Substitutions in a minibinder against ribosomal RNA large subunit methyltransferase H

The target is ribosomal RNA large subunit methyltransferase H from Prochlorococcus marinus. Its binding site combines largely hydrophobic helical surfaces with neighboring loops. The binder is a helical protein of 63 residues.

Target sequence: MLNISHYKIIAIGKIRKKWIQEGIEMYLKRLPGLEVKEIKDSTQLKEEHTIKEIISKNEFLVTLNENGQSFTSKQLATKLLNSHNQNITFVIGGASGLTSSLNNLASWQLSLSPLTFPHEIARLLLIEQLYRAKTITQGGPYHKE

Starting binder sequence: GPDDEIDFRLYAQLFALLENPLKASIDALKDIAARARAVDPELGDQFLGIALQAEEMQRRARQ

Folding the sequences together gives this model.
């Protein structure tokens, strides 16, 4: 069983497209307790500074990085289940991505896909993948493989 | 409310395809891009760009 209420997402930038905002809101309704903190986009260094002020020493940090480790939806669900006792904070960079300093602090670097996405789509995709992982671990019908 | 009108099947289909772009149907990705364009032209362009990335990845994998 995943501890969704112990998960946080720190995301750089605003969601401008209504269709993406509606998708995010739809999945968030099904992920009660998931906290999403939006940070104003700026330079990478200012973004890094703000993120470092928010994260705590006791968090299991996961940075989203297209060069990170890729998982199938089942593998991601298993990885999260094996970390169910952790407070997990996911970090999504803005248009310029995350610094190597932040990525080096991460407990793991996660790639959602070998494709490159605009940050709005990456945020929707992460939230959808967390919902999919929840349904896999609970035996729900959403995931069909 | 109006938020309940979002098509779950479209999101689920899209993200299943994006999970494994080497095996994804390029025609399906382009169809999703066309549907997204009907909602928001810029979003359609972004999804078309994603479809073209996947197509190029598949081309390179066949080399």
């Amino acid at each position: 069983m995943l501890n969704i209420s112990h998960y946080k997402i720190i995301a750089i930038g605003k969601i401008r497209k209504k269709w993406i905002q509606e998708g995010i809101e739809m999945y968030l309704k099904r992920l009660p307790g998931l906290e999403v903190k939006e940070i104003k986009d700026s330079t990478q260094l200012k973004e890094e500074h703000t993120i470092k002020e928010i994260i705590s020493k006791n968090e299991f940090l996961v940075t989203l990085n297209e060069n990170g480790q890729s998982f199938t939806s089942k593998q991601l669900a298993t990885k999260l289940l094996n970390s169910h006792n952790q407070n997990i904070t996911f970090v999504i960079g803005g248009a310029s991505g995350l610094t190597s300093s932040l990525n080096n602090l991460a407990s793991w670097q996660l790639s959602l896909s070998p494709l490159t996405f605009p940050h709005e789509i990456a945020r929707l995709l992460l939230i959808e993948q967390l919902y999919r992982a929840k349904t896999i671990t609970q035996g729900g019908p959403y995931h069909k493989e | 409310g109006p938020d309940d009108e979002i098509d779950f099947r479209l999101y689920a289909q899209l993200f299943a395809l994006l999970e494994n772009p080497l095996k994804a149907s390029i025609d399906a990705l382009k169809d999703i891009a066309a549907r997204a364009r009907a909602v928001d032209p810029e979003l359609g362009d972004q999804f078309l760009g994603i479809a073209l990335q996947a197509e190029e990845m598949q081309r390179r994998a066949r080399q």

On one side of the site, target W19, G23 and Y27 lie along a helix, with K17 in the preceding loop. On the other, a target loop carrying P114 through P118 leads into a helix bearing I121, L124, L125 and E128. The starting binder covers these surfaces mainly with helices 1 and 3.

All structures and binding effects described here are inferred by computation, not measured. Each mutant is built from and compared with the reference, the best design up to that point, beginning with the starting binder. Substitutions are always in the binder, and target residues are labeled as such.

Q53S shortens a helix 3 glutamine that rests against target T116 and hydrogen bonds to its backbone. Predicted affinity is much lower. The calculation finds no reliable placement for the mutant, so its contacts are unknown. Serine can form hydrogen bonds, but is probably too short to reach the loop backbone from here.

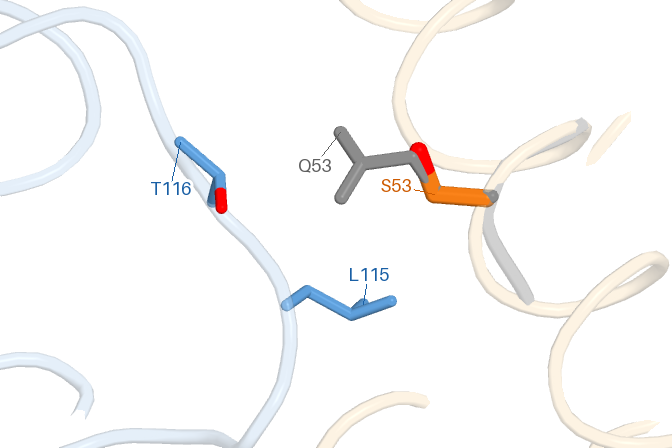
Q53S near target L115 and T116, with the old side chain in gray, the new one in orange and target residues in blue. In every panel, a dashed line is a polar contact in that particular model; the text goes by what most predictions agree on, which may be fewer bonds.

I50K puts lysine in place of a helix 3 isoleucine that contacts target F117 and I121. The result is a large predicted loss, with no dependable model of the complex. A likely reason is the cost of taking a charged group out of water and setting it against nonpolar side chains.

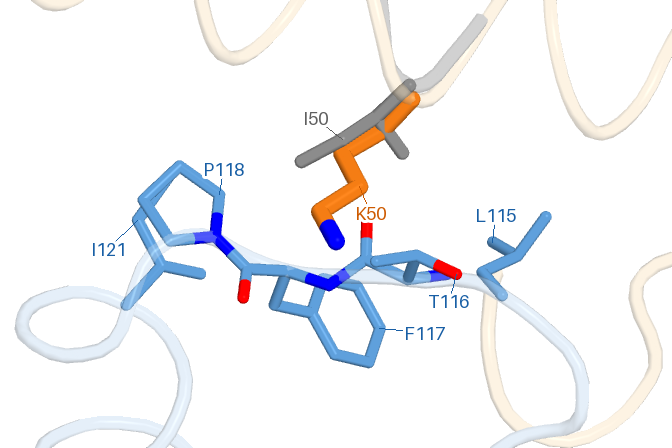
I50K with target L115, T116, F117, P118 and I121.

In helix 1, F15I removes an aromatic ring lying against target L124, L125 and E128. The calculation strongly disfavors it and leaves the binding arrangement uncertain. Since isoleucine is also hydrophobic, the position seems to depend on the reach and flat shape of phenylalanine.

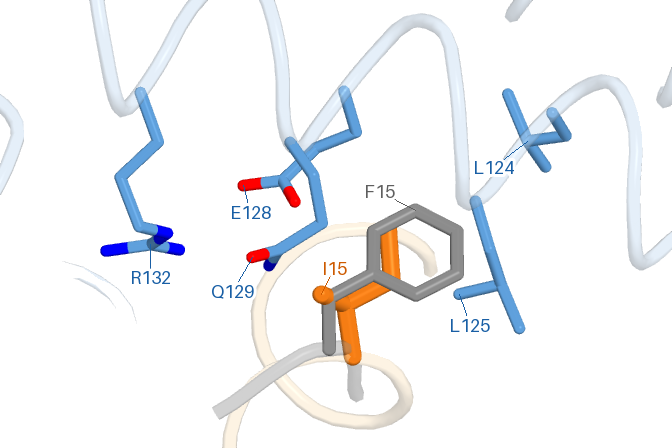
F15I beside target L124, L125, E128, Q129 and R132.

Y11F removes the hydroxyl from a helix 1 tyrosine that hydrogen bonds to the backbone of target W19 and G23, and packs against those residues and target M26, Y27 and L124. This mutant comes out behind in the prediction. F11 keeps the packing but loses the hydrogen bonds, which suggests that the hydroxyl makes a contribution of its own.

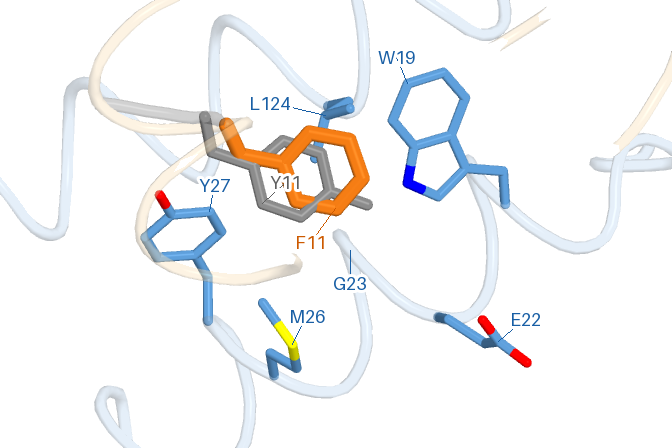
Y11F among target W19, G23, M26, Y27 and L124.

D7V replaces a helix 1 aspartate that has no consistent contact with the target. Predicted affinity is higher, and the mutant becomes the reference. V7 only grazes target M26, but the binder shifts. Among other changes, binder F8 meets target Y131 and binder Q46 hydrogen bonds to target W19, while binder L10 and Y11 lose some packing. Removing a charge beside a nonpolar surface may help, although the shift makes the cause hard to assign.

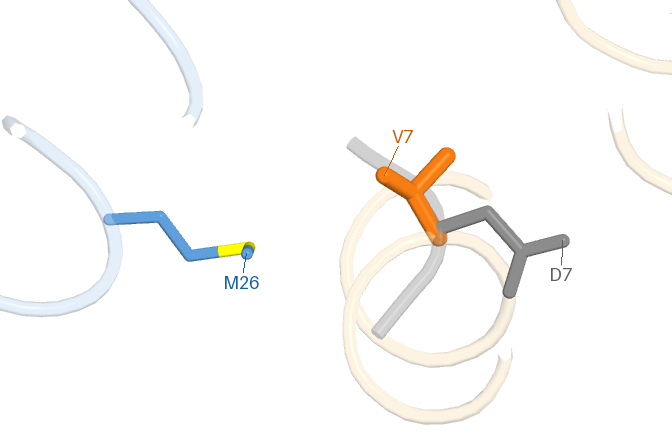
D7V next to target M26.

L22F and M57I are introduced together. Binder L22 sits in a loop without lasting target contact, while M57 in helix 3 lies against target P114 and L115. The pair gives a predicted gain, and both substitutions join D7V in the reference. F22 remains unengaged and I57 only brushes the same loop residues, while binder Y11 regains target L124 and binder F15 reaches target Y27. Other contacts are lost, so the gain has no clear explanation and cannot be credited to either substitution alone.

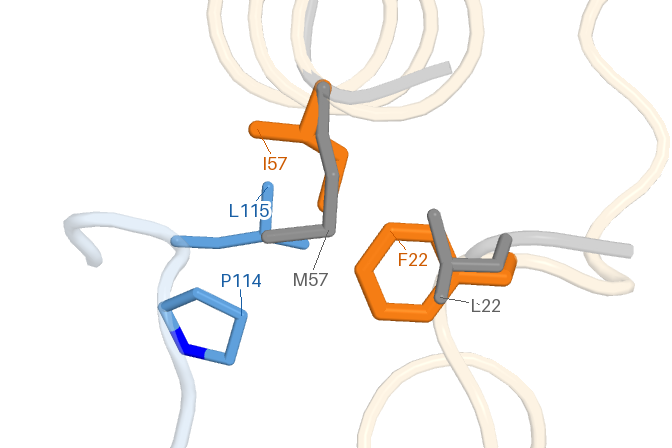
M57I and L22F, shown with target P114 and L115.

Q53E and A54L alter adjacent helix 3 residues, the glutamine bonded to the backbone of target T116 and an alanine touching target L115. The combination is disfavored by the calculation. E53 has no stable target contact, and L54 meets target L115 only lightly. Glutamate lacks the amide hydrogen bond donor of glutamine, and leucine may fit poorly in the space alanine occupies, but their effects are not separated here.

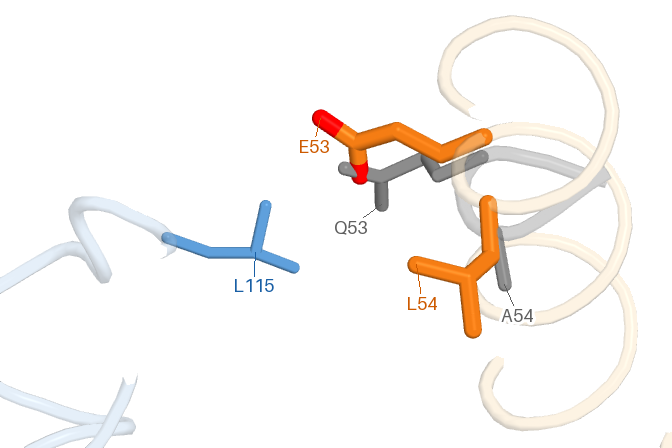
Q53E and A54L near target L115.

E42D shortens a helix 3 glutamate that forms a salt bridge with target K17. Predicted affinity is lower. D42 keeps the negative charge but no longer holds a target contact, and binder F15 loses target Y27. Aspartate is one methylene shorter and probably cannot span the distance to the lysine.

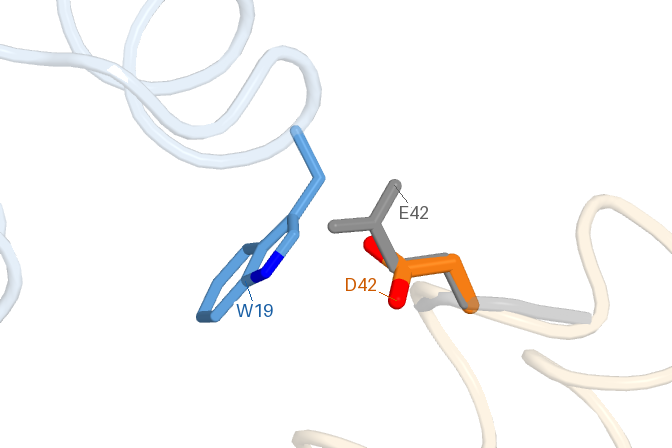
E42D, shown with target W19.

L14Q introduces an amide where a helix 1 leucine nestles among target W19, F117, I121 and L125. The mutant comes out far behind in the prediction and cannot be placed on the target with confidence. Leucine bridges both sides of the hydrophobic site, where a buried glutamine would probably lack hydrogen bond partners.

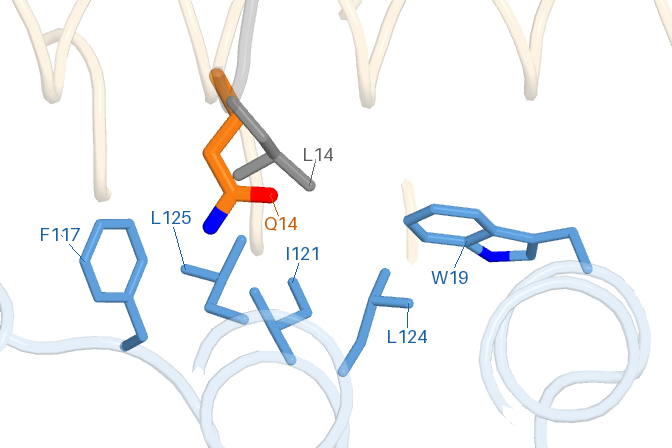
L14Q among target W19, F117, I121, L124 and L125.

F47G deletes a helix 3 side chain that touches target W19 and I121. A large predicted loss follows, and no trustworthy bound structure emerges. Glycine removes hydrophobic bulk and tends to destabilize helices, so the binder's own fold may suffer along with the interface.

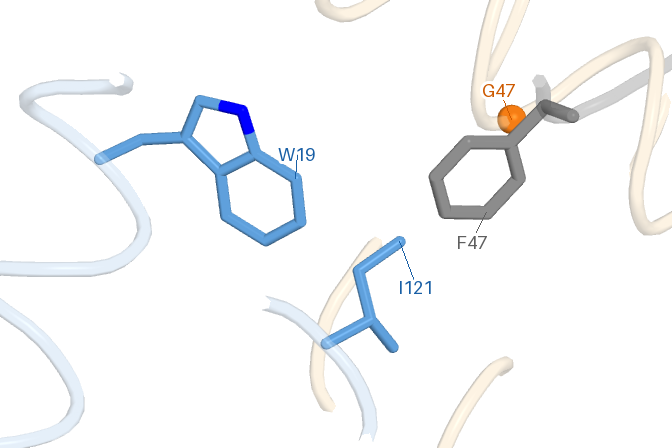
F47G beside target W19 and I121.

F15Y adds a hydroxyl to the helix 1 ring that, in the current reference, contacts target Y27, L125 and E128. Predicted affinity is much lower, and the mutant's position on the target is unresolved. The hydroxyl may crowd the site or be buried without a partner. Together with F15I, this points to a close fit around phenylalanine.

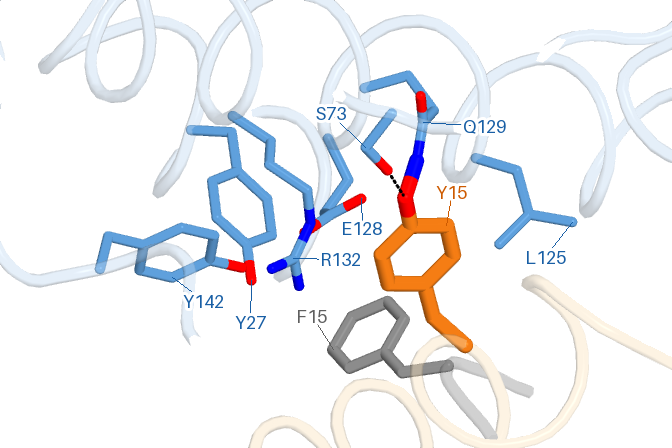
F15Y with target Y27, L125, E128, Q129, R132 and Y142.

L43T exchanges a helix 3 leucine resting on target W19 for a smaller residue with a hydroxyl. The calculation strongly favors it, and it is carried into the reference alongside D7V, L22F and M57I. T43 still packs against target W19 and now hydrogen bonds to it. Binder E42 adds packing against target K17, although binder F15 loses target Y27 and L125. The gain plausibly comes from threonine offering the tryptophan a polar partner while retaining nonpolar contact.

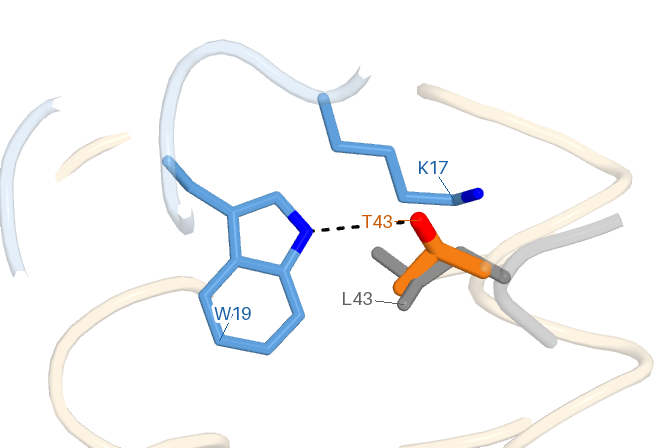
L43T near target K17 and W19.

Y11M and A54N change helices 1 and 3 together. Binder Y11 at this point bonds to the backbone of target W19 and G23 and lies against target W19 and L124, while binder A54 touches target L115. The predicted loss is large. M11 and N54 keep those packing partners, but the backbone hydrogen bonds disappear and the binder moves, drawing its L10 and L14 off target W19. Loss of the tyrosine is a plausible cause, though a polar asparagine against target L115 may also contribute.

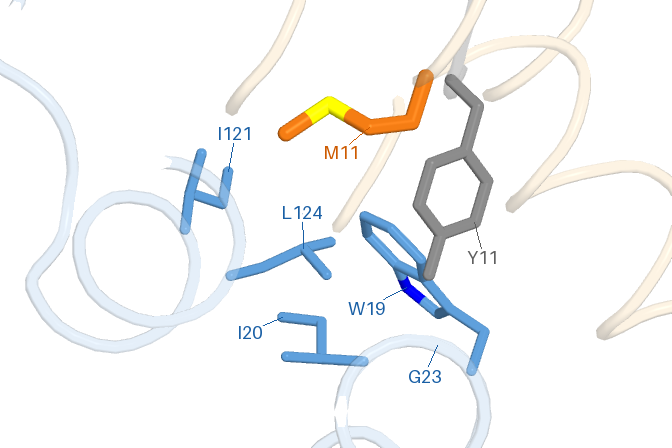
Y11M with target W19, I20, G23, I121 and L124.

I57L swaps the helix 3 isoleucine that contacts target L115 for its isomer. Predicted affinity is essentially unchanged, and the reference keeps I57. L57 leans on target P114 instead, so one nonpolar contact with the loop appears to serve about as well as the other.

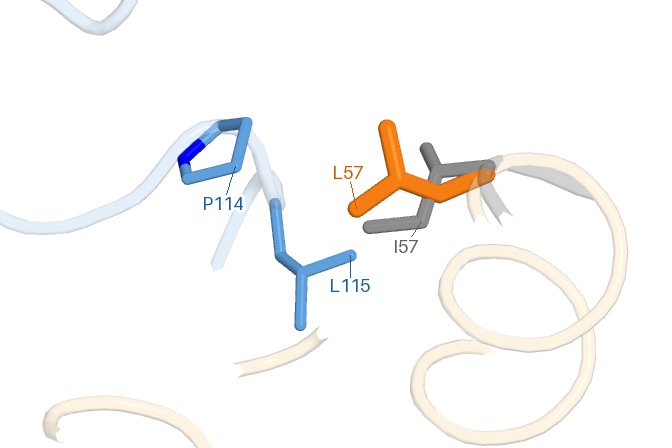
I57L beside target P114 and L115.

Y11W puts a larger ring in place of the tyrosine that bonds to the backbone of target W19 and G23 and contacts target L124. The mutant comes out behind in the prediction. W11 settles against target W19, F117 and I121 without those hydrogen bonds, the binder shifts, and its L14 loses target W19 and F117. The indole seems to take over surface that L14 already covers, without replacing the tyrosine's polar anchor.

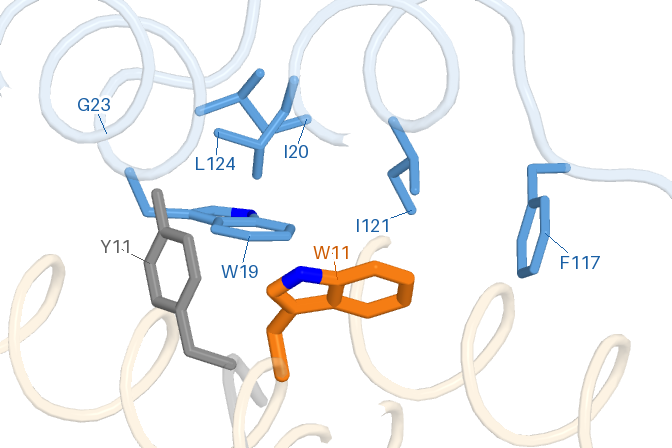
Y11W among target W19, G23, F117, I121 and L124.

L10R places a long, charged side chain where a helix 1 leucine touches target W19. It is strongly disfavored by the calculation. R10 finds no lasting partner, the binder changes position, and its L14 loses target F117 and L125. Leucine probably helps seat helix 1 by covering the tryptophan, a role poorly suited to a residue that prefers water.

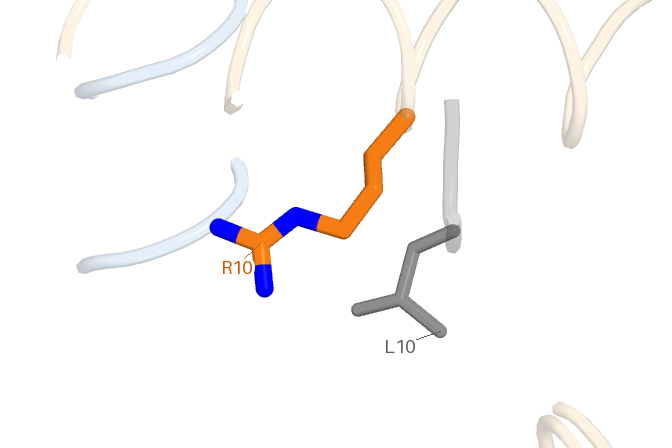
L10R, with no target residue near enough to be drawn.

Y11L sets a branched aliphatic residue in place of the tyrosine bonded to the backbone of target W19 and G23. Predicted affinity is much lower. L11 still contacts target W19 and L124, but the hydrogen bonds are gone and the binder shifts, with its L10 and L14 again leaving target W19. Across the substitutions at position 11, hydrophobic contact alone appears insufficient to replace a hydroxyl held in place by a rigid ring.

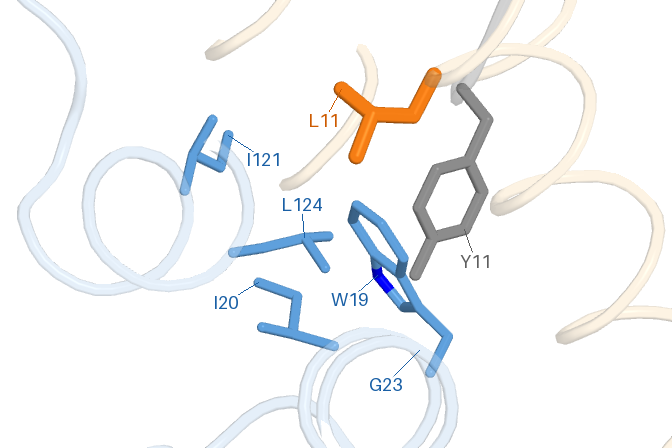
Y11L near target W19, I20, G23, I121 and L124.

F47M replaces the helix 3 ring lying against target W19 and I121 with a flexible nonpolar chain. The mutant comes out about level in the prediction, and the reference retains F47. M47 makes no persistent target contact, while contact with target L125 passes from binder L14 to F15. Set against F47G, this suggests that the position needs hydrophobic bulk that supports the binder's structure more than it needs direct aromatic contact.

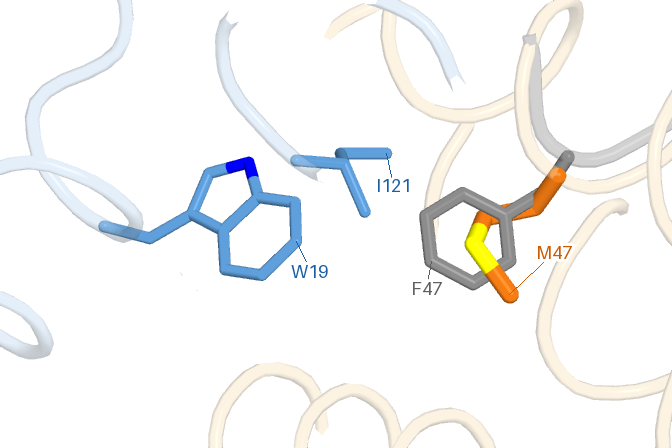
F47M next to target W19 and I121.

The best design in the series carries D7V, L22F, L43T and M57I. Its predicted affinity is much higher than that of the starting binder, and its interface is modelled with confidence.

Final binder sequence: GPDDEIVFRLYAQLFALLENPFKASIDALKDIAARARAVDPETGDQFLGIALQAEEIQRRARQ

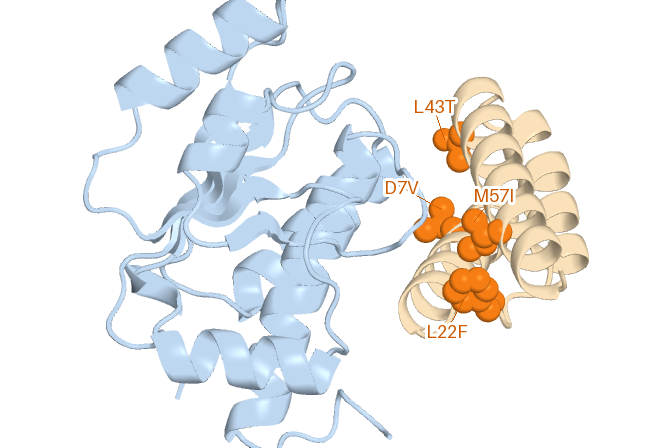
The final complex, with the target in pale blue, the binder in pale orange and side chains that differ from the start as orange spheres.

Against this target, the predictions favor a hydrophobic center with precisely placed polar groups. Binder L14 spans target W19, F117, I121 and L125, binder V7 and L10 cover target W19, and binder I50 meets target F117. Phenylalanine is preferred at binder position 15, against target E128. Binder position 47 accepts phenylalanine or methionine, and position 57 accepts isoleucine or leucine. The favored polar contacts are binder Y11 to the backbone of target W19 and G23, binder T43 to target W19, binder Q53 to the backbone of target T116, and binder E42 to target K17.

On the binder, the predictions argue against charged or polar residues at positions 10, 14 and 50, glycine at 47, and shorter side chains at 42 and 53. They also disfavor every tested replacement of Y11 and F15, including the exchange of tyrosine and phenylalanine in either direction.